Lecture Notes: Fitting a Two-Helix Binder Surface to a Bacterial Hydrolase

The site considered here poses a mixed chemical problem. Greasy side chains that want to be buried lie beside charged ones that want partners, so a binder must supply nonpolar contact and matching charge within a few helical turns. The target is a hydrolase from bacteria, and the binder is a minibinder of 69 residues. Everything below, structures and outcomes alike, rests on computed predictions; no binding has been measured.

Target sequence: MNIPPPLATGNTVLVIIDIQARLLLVMHDKETLLRNVLKLIRGVKVLEIPIILTEQYPKGLGPTVPEVKGLLPDVRPIEKVCFSCCDAEEFSGALKALERRQVLIAGIEAHICVYQTAMALARDGYAVQVVGDCVSSRHPENKLVSLFKMGAAGIPPTTVETALFELLKVASGDKFKQISEIVK

Starting binder sequence: QHYPGYDAESYEYLESMKELHEQIKELRASGGSEEEIGILEMAFDNAFDQLVDKHGAADAERVVREYIF

Predicted structure:
Amino acid sequence: MNIPPPLATGNTVLVIIDIQARLLLVMHDKETLLRNVLKLIRGVKVLEIPIILTEQYPKGLGPTVPEVKGLLPDVRPIEKVCFSCCDAEEFSGALKALERRQVLIAGIEAHICVYQTAMALARDGYAVQVVGDCVSSRHPENKLVSLFKMGAAGIPPTTVETALFELLKVASGDKFKQISEIVK
Amino acid sequence: QHYPGYDAESYEYLESMKELHEQIKELRASGGSEEEIGILEMAFDNAFDQLVDKHGAADAERVVREYIF
């Protein structure tokens, strides 16, 4: 039997990769992408799941967009110039310090930084899922191919609603009411 | 400057490219790393590709040359 254990709030971390205005500007379906990322952030905050935020060369590409940063005022972005976040020592250190083995990945581009990070984390023994409605590429066919490549490597796609309800487990209580309102 | 068929989104691409062009020039003049320059060049080219998709290569090349250069 090869069914992995479900996401658990005590063992999950969300990684948000490079949601910066100059990168987002050219992404396919960027408005829907951003809306979904904001829903994901709000949901994981209700569930008290830690968030790691990265930025690609923000001196040149600018900071994380205000909508995302506004939900994460206490999260300092980890800056990088490499594609895989795992090649940034600060990222690897931050992730290791959390001692969590289940990683949800969101961000851009699906076939570059997201893909290379997901593959590197899986290679390092993390249970990785890519939040498919929270990733994008300039060309949708590149996102499609990258999701198939990651799936074939044991990195399944998920969605905002799929992941949040998997973490929540039950349709009752204050957290359920908050999550239900977020995903509507 | 008004370019036929260029909407607000097209001008967002042009403005991004104009800023990236100036940053690339500054980095090259100050001996900036090839990694930093490469990142900005990729962002510039990606925005240009959006203009090509919307307006065709010949028109996009002409407009970029006039607006930025």

On the target, Arg22, Leu25, Val26 and Lys30 lie in a helix, as do Gly60 and Leu61. Tyr57, Val81, Phe83 and Arg138 lie in loops. The binder faces them with two helices. In helix 1, Tyr13 and Glu12 pack against target Leu25, while Glu9 and Glu19 form salt bridges with target Lys30 and Arg22. In helix 2, Ile39 and Leu40 cover the area around target Tyr57, and Asn46 hydrogen-bonds to target Arg138. This starting design is the first template, and each variant is compared with the template of its moment.

1. Glu35→Tyr + Leu40→Ile, both in helix 2. This variant is expected to be a much weaker binder, so the template stays. Glu35 has no steady target contact; Tyr35 packs on target Val81. Leu40 packs on target Tyr57 and Gly60, whereas Ile40 keeps only Gly60. The pose also shifts, and Ile39 loses its packing on target Gln56 and Val81. Perhaps the bulky new tyrosine disturbs the neighboring nonpolar contacts, but the pair cannot be separated.

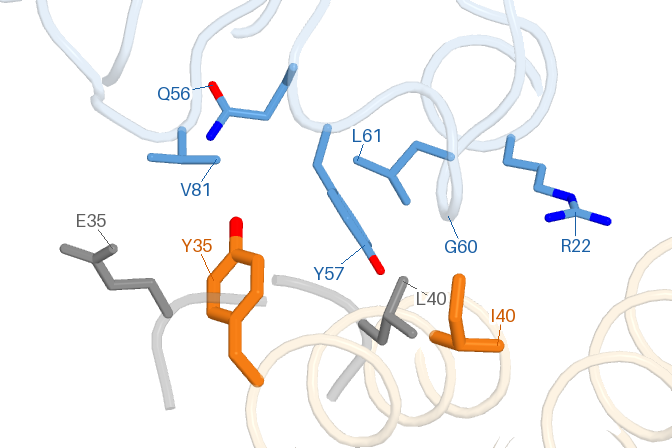
Close-up of Glu35→Tyr and Leu40→Ile, with old side chains gray, new ones orange and target residues, including Tyr57, Gly60 and Val81, blue. Only one of the repeated predictions is pictured each time, with dashes for its possible hydrogen bonds; some don't hold up in repeat predictions, and the text doesn't count them.

2. Tyr13→Ile, in helix 1. The variant is expected to bind about as well as the template, which is kept. Tyr13 packs on target Leu25 and Val26; Ile13 holds on to Leu25 alone. A smaller nonpolar side chain probably still suits this greasy spot, even with less reach.

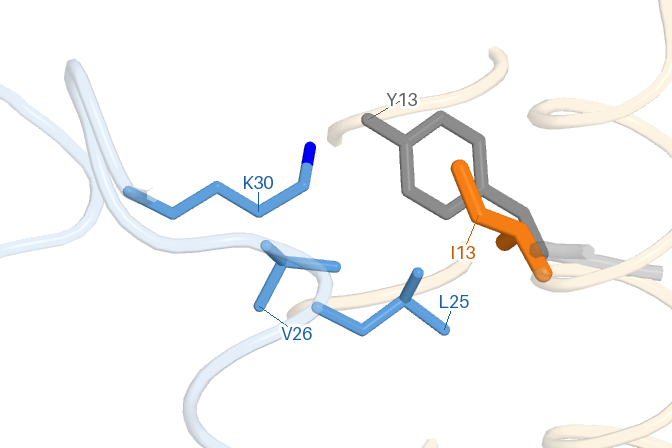
Close-up of Tyr13→Ile, with target Leu25, Val26 and Lys30.

3. Tyr13→Ile + Glu19→Asp + Gln50→Glu, the first two in helix 1 and the third in helix 2. Here the prediction is a stronger binder, and the variant becomes the new template. Ile13 now packs on both target Leu25 and Val26. Asp19 keeps the salt bridge with target Arg22 and packs on it too. Glu50 stays against Val26 and adds a salt bridge with target Arg138, which Asp53 of the binder also engages. Some polar contacts are lost, among them the Asn46 hydrogen bond to Arg138. Added negative charge near Arg138 is a plausible source of the gain. Tyr13→Ile made little difference alone, but the other two substitutions are not separated.

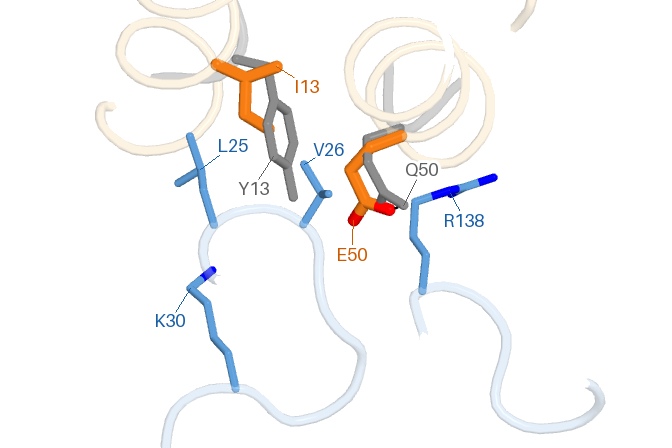
Close-up of Tyr13→Ile and Gln50→Glu, with target Leu25, Val26, Lys30 and Arg138.

4. Glu9→Tyr, near the start of helix 1. It is expected to be a much weaker binder, and the template is unchanged. Glu9 makes a salt bridge with target Lys30; with Tyr9, the model no longer settles on a reliable placement of the binder. The contacts alone do not explain so large a drop.

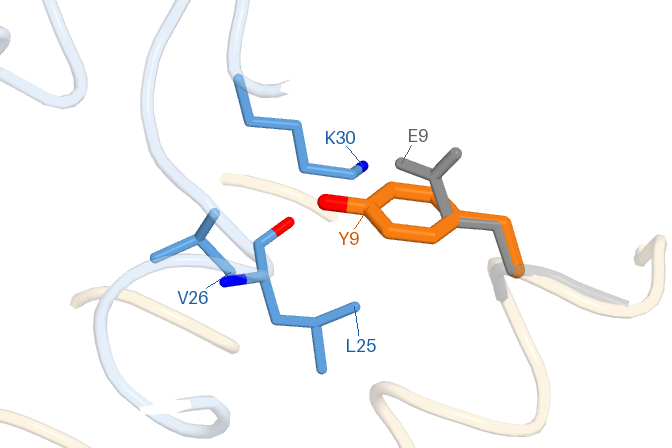
Close-up of Glu9→Tyr, the variant laid onto the template's pose, with target Leu25, Val26 and Lys30.

5. Met42→Tyr, in helix 2. Predicted binding is roughly level with the template, which carries on. Met42 packs on target Phe83. Tyr42 gives that up, packing on target Ile112 and hydrogen-bonding to target Glu109 instead. One set of contacts seems to stand in for the other, as tyrosine offers both a ring and a polar group.

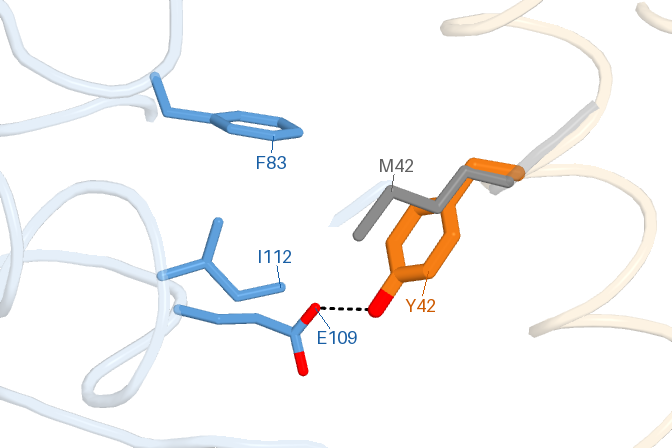
Close-up of Met42→Tyr, with target Phe83, Glu109 and Ile112.

6. Gln23→Leu, in helix 1. No real change in binding is expected, and the template remains. In the current template, Gln23 packs on target Gly60 and its side chain hydrogen-bonds to the backbone there. Leu23 cannot make that hydrogen bond but keeps the packing, which may be enough to hold the balance.

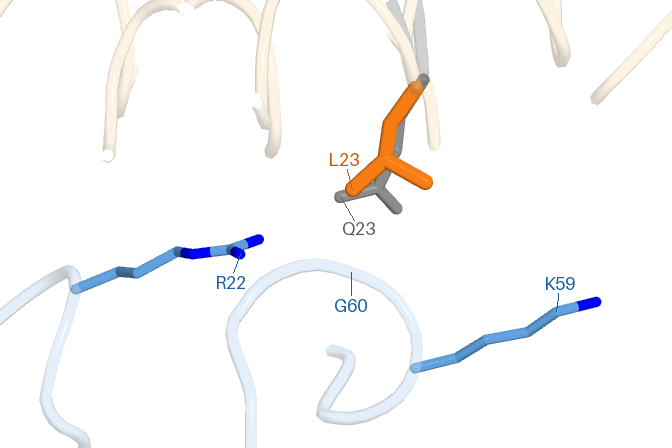
Close-up of Gln23→Leu, with target Arg22, Lys59 and Gly60.

7. Leu27→Trp + Glu36→Trp, one on each helix. The variant is expected to be a much weaker binder and is set aside. Leu27 only grazes target Tyr57, and Trp27 finds no steady contact at all. Glu36 packs on Tyr57, while Trp36 packs on target Leu61 and Phe83 in a different overall pose. Two large side chains may be too bulky for the original arrangement, though which one matters more is unresolved.

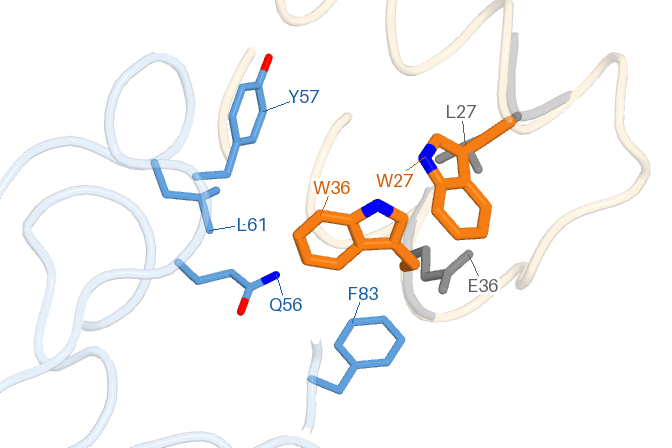
Close-up of Leu27→Trp and Glu36→Trp, the old binder laid onto the new pose, with target Gln56, Tyr57, Leu61 and Phe83.

8. Glu36→Ile, in helix 2. Tested alone, this substitution is expected to give a much weaker binder, so the template holds. Glu36 packs on target Tyr57; for Ile36, no dependable pose emerges. Ile36 lacks the charge and polarity of glutamate, which may matter here, but the contacts do not show how.

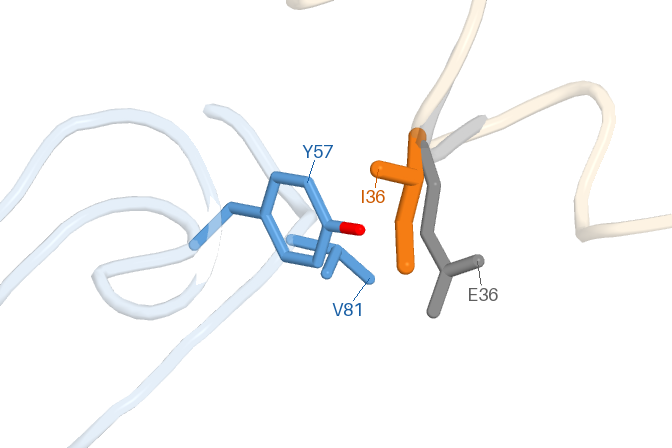
Close-up of Glu36→Ile, the variant laid onto the template's pose, with target Tyr57 and Val81.

9. Leu40→Val + Asp49→Ser + Glu50→Ser, all in helix 2. Together they are expected to make a much weaker binder, and the template is retained. Leu40 packs on target Tyr57, Gly60 and Leu61, but Val40 reaches only Tyr57. Residue 49 merely brushes target Arg138 before and after. Ser50 still packs on target Val26 but loses the salt bridge with Arg138. A smaller nonpolar side chain and a missing negative charge are both likely contributors, in proportions this variant cannot reveal.

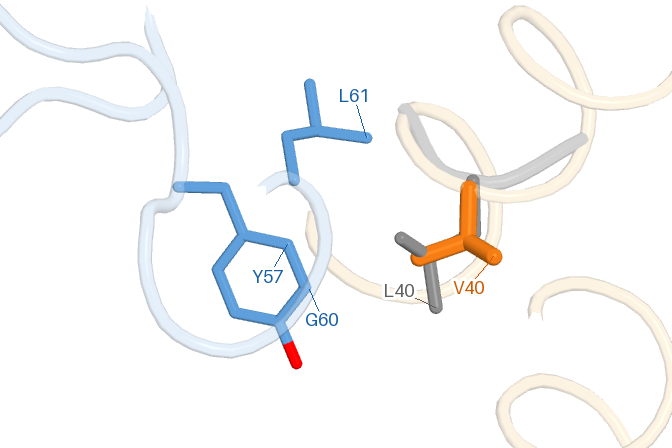
Close-up of Leu40→Val, with target Tyr57, Gly60 and Leu61.

10. Leu20→Phe, in helix 1. This is expected to be a stronger binder, and it becomes the template. Leu20 lightly touches target Arg22, Gly60 and Leu61, whereas Phe20 packs firmly on Arg22 and Leu61. Leu40 loses its contact with Leu61 in exchange. The larger aromatic surface probably covers this mixed spot better.

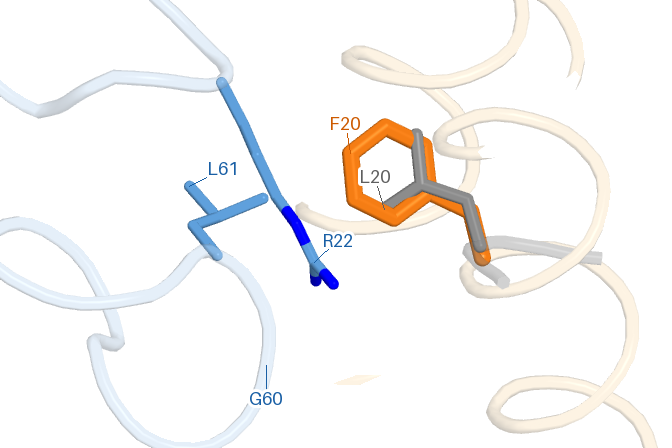
Close-up of Leu20→Phe, with target Arg22, Gly60 and Leu61.

11. Phe20→Met, at the same helix 1 position. The variant is expected to be a weaker binder, so Phe20 stays in the template. Met20 only skims target Arg22, Gly60 and Leu61. Ser16 gains packing on Arg22, but Ile13 loses Val26 and Gln23 loses Gly60. Methionine is nonpolar but lacks the aromatic ring, a likely reason for the looser contact.

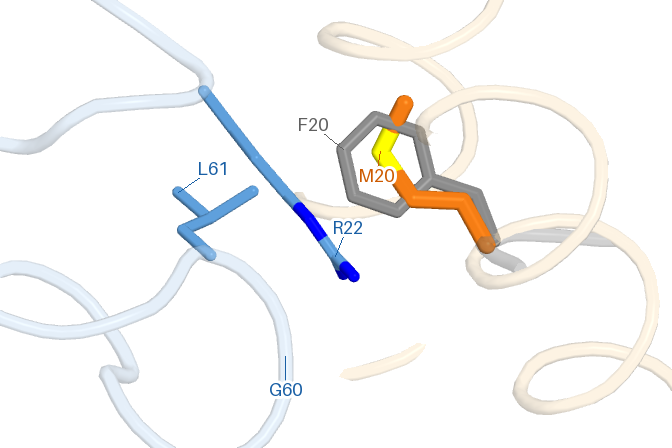
Close-up of Phe20→Met, with target Arg22, Gly60 and Leu61.

12. Glu9→Lys, in helix 1. Despite the reversed charge, the variant is expected to bind about as well as the template, which is kept. Glu9 packs on target Leu25 and bridges to target Lys30, but also sits near the like-charged Glu31. Lys9 keeps only the Leu25 packing. Losing a favorable charge pair and an unfavorable one together may roughly cancel out.

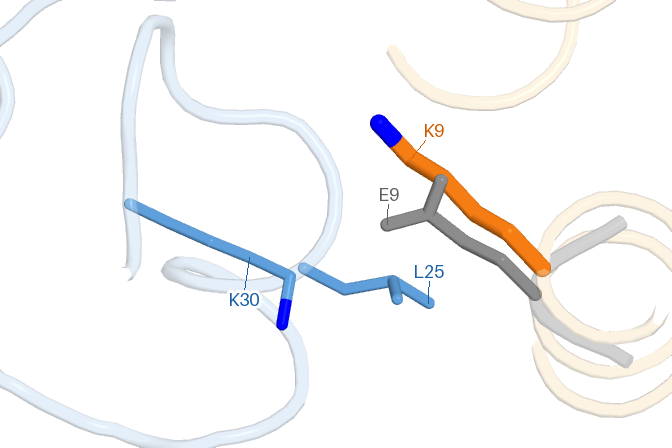
Close-up of Glu9→Lys, with target Leu25 and Lys30.

13. Glu12→Leu + Ser16→Asn, both in helix 1. The pair is expected to be a much weaker binder, and the template does not change. Glu12 packs on target Leu25, and Ser16 only grazes Arg22 and Leu25. With both substitutions the model gives no trustworthy pose, so there are no new contacts to interpret and no basis for blaming either one.

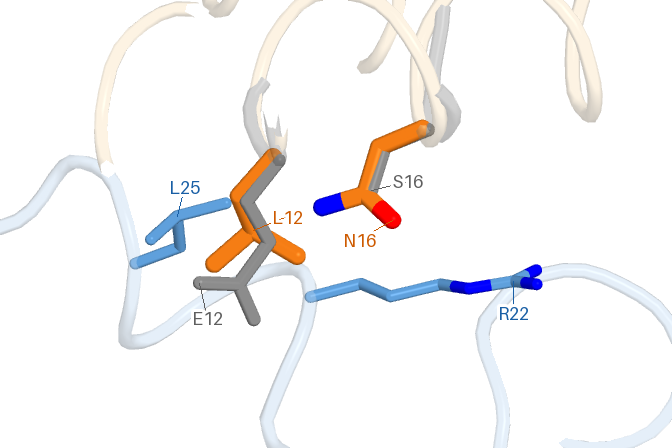
Close-up of Glu12→Leu and Ser16→Asn, the variant laid onto the template's pose, with target Arg22 and Leu25.

14. Ser16→Asn + Asp45→Met, in helix 1 and helix 2 respectively. The prediction is a stronger binder, and this variant becomes the template. Asn16 packs on target Arg22 and hydrogen-bonds to it, where Ser16 made only slight contact. Residue 45 has no steady target contact in either form. The polar reach of Asn16 is a reasonable explanation, but a contribution from Met45 cannot be excluded. Because Ser16→Asn appears here in a favorable pair, suspicion in the previous variant shifts toward Leu12.

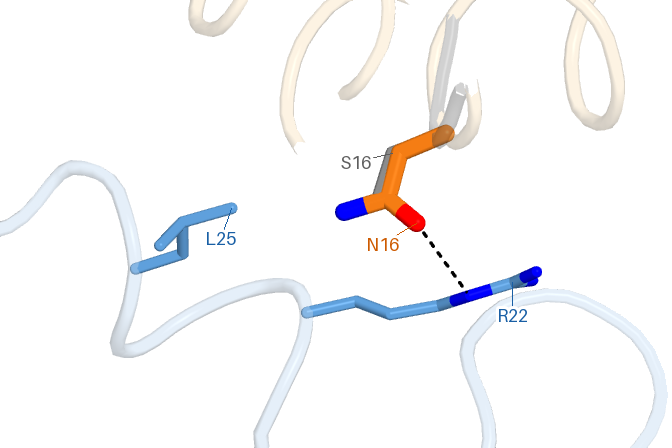
Close-up of Ser16→Asn, with target Arg22 and Leu25.

15. Glu9→His, in helix 1. Expected binding is about the same, and the template keeps Glu9. His9 still packs on target Leu25 and its side chain hydrogen-bonds to the backbone of that residue, but the salt bridge with target Lys30 is gone. The new polar contact may offset the lost charge pair.

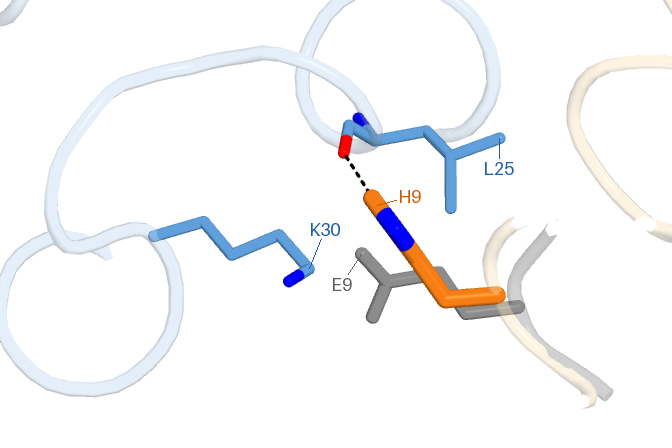
Close-up of Glu9→His, with target Leu25 and Lys30.

16. Asn16→Lys, in helix 1. It is expected to be a much weaker binder, leaving the template as it was. Asn16 packs on and hydrogen-bonds to target Arg22; Lys16 has no steady target contact, and the binder adopts a different pose. Repulsion between two positive charges, Lys16 and Arg22, is a likely cause.

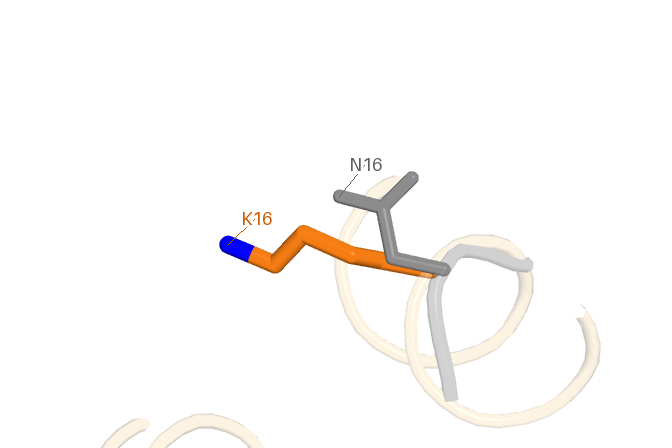
Close-up of Asn16→Lys, the old binder laid onto the new pose, with no target residue close enough to be drawn.

17. Glu12→Gln + Ala29→Ser + Ala43→Val, the first two in helix 1 and the third in helix 2. The variant is expected to match the template closely, and the template stays. Gln12 keeps the packing on target Leu25 without the charge. Residue 29 has no steady target contact before or after. Ala43 barely meets target Leu61, while Val43 packs on both Leu23 and Leu61. Meanwhile, Asn16 loses its hydrogen bond to Arg22. The added nonpolar contact may compensate for that loss, but the three effects are not separated.

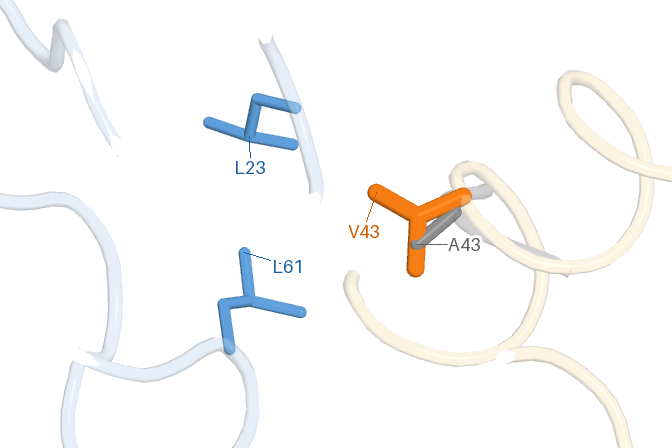
Close-up of Ala43→Val, with target Leu23 and Leu61.

18. Asn16→Gln + Asp53→Ala, in helix 1 and helix 2 respectively. Together they are expected to make a much weaker binder, and the template is not replaced. Gln16 still packs on target Arg22 but loses the hydrogen bond. Ala53 has no steady contact, so the salt bridge between Asp53 and target Arg138 disappears. Asp49 forms a bridge to Arg138 in its place and Asn46 packs there, yet Ile13 loses target Val26. The lost negative charge at 53 may matter, but the share due to Gln16 is unknown.

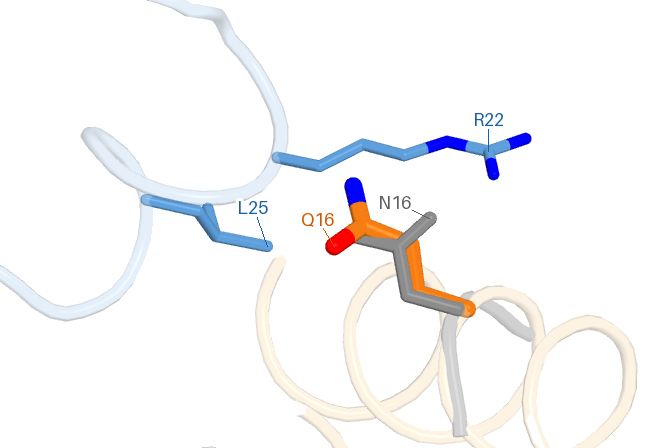
Close-up of Asn16→Gln, with target Arg22 and Leu25.

The overall best is therefore the template set by Ser16→Asn + Asp45→Met, which also carries Tyr13→Ile, Glu19→Asp, Gln50→Glu and Leu20→Phe. It is expected to be a much stronger binder than the starting design.

Best binder sequence: QHYPGYDAESYEILENMKDFHEQIKELRASGGSEEEIGILEMAFMNAFDELVDKHGAADAERVVREYIF

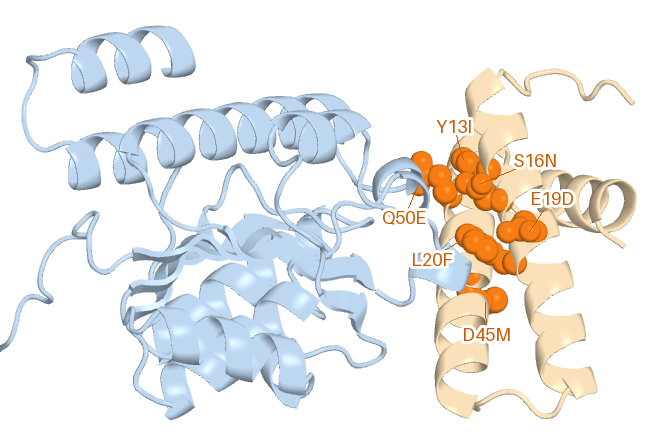
The whole final complex, with the target pale blue, the binder pale orange and the side chains that differ from the start shown as orange spheres.

What does this target want from a binder? Along helix 1, the predictions favor a nonpolar residue at 13 against target Leu25 and Val26, where Tyr and Ile perform alike. They favor Phe at 20, over both Leu and Met, to cover target Arg22 and Leu61. Around Arg22, they favor Asp at 19 and Asn at 16, although each arrived alongside other substitutions. Lys at 16 is best avoided, and Gln there is doubtful, having been tried only with the loss of Asp53.

Position 9 is more forgiving: Glu, Lys and His are predicted to serve about equally, so the bridge to target Lys30 seems dispensable, but Tyr does poorly. At 12, Glu or Gln looks suitable, while Leu is suspect. At 23, either Gln or Leu can pack on target Gly60.

Along helix 2, the predictions favor keeping Glu at 36 beside target Tyr57, since Ile fails there alone and Trp fails in combination. Leu at 40 appears preferable to Ile or Val, though neither was tested by itself. Ile39, never varied, makes broad nonpolar contact with Tyr57, Leu61 and Val81 and is sensible to keep. Met and Tyr are interchangeable at 42. Near target Arg138, negative charge at 50 and 53 looks worthwhile, with the caution that both positions were changed only in company.

The broader lesson is to match each patch: nonpolar surface for Leu25, Val26 and Leu61, an aromatic ring and polar or acidic partners for Arg22, and acids for Arg138. The predictions also advise against assuming that a bulkier or greasier side chain will help, because its value depends on the position it occupies.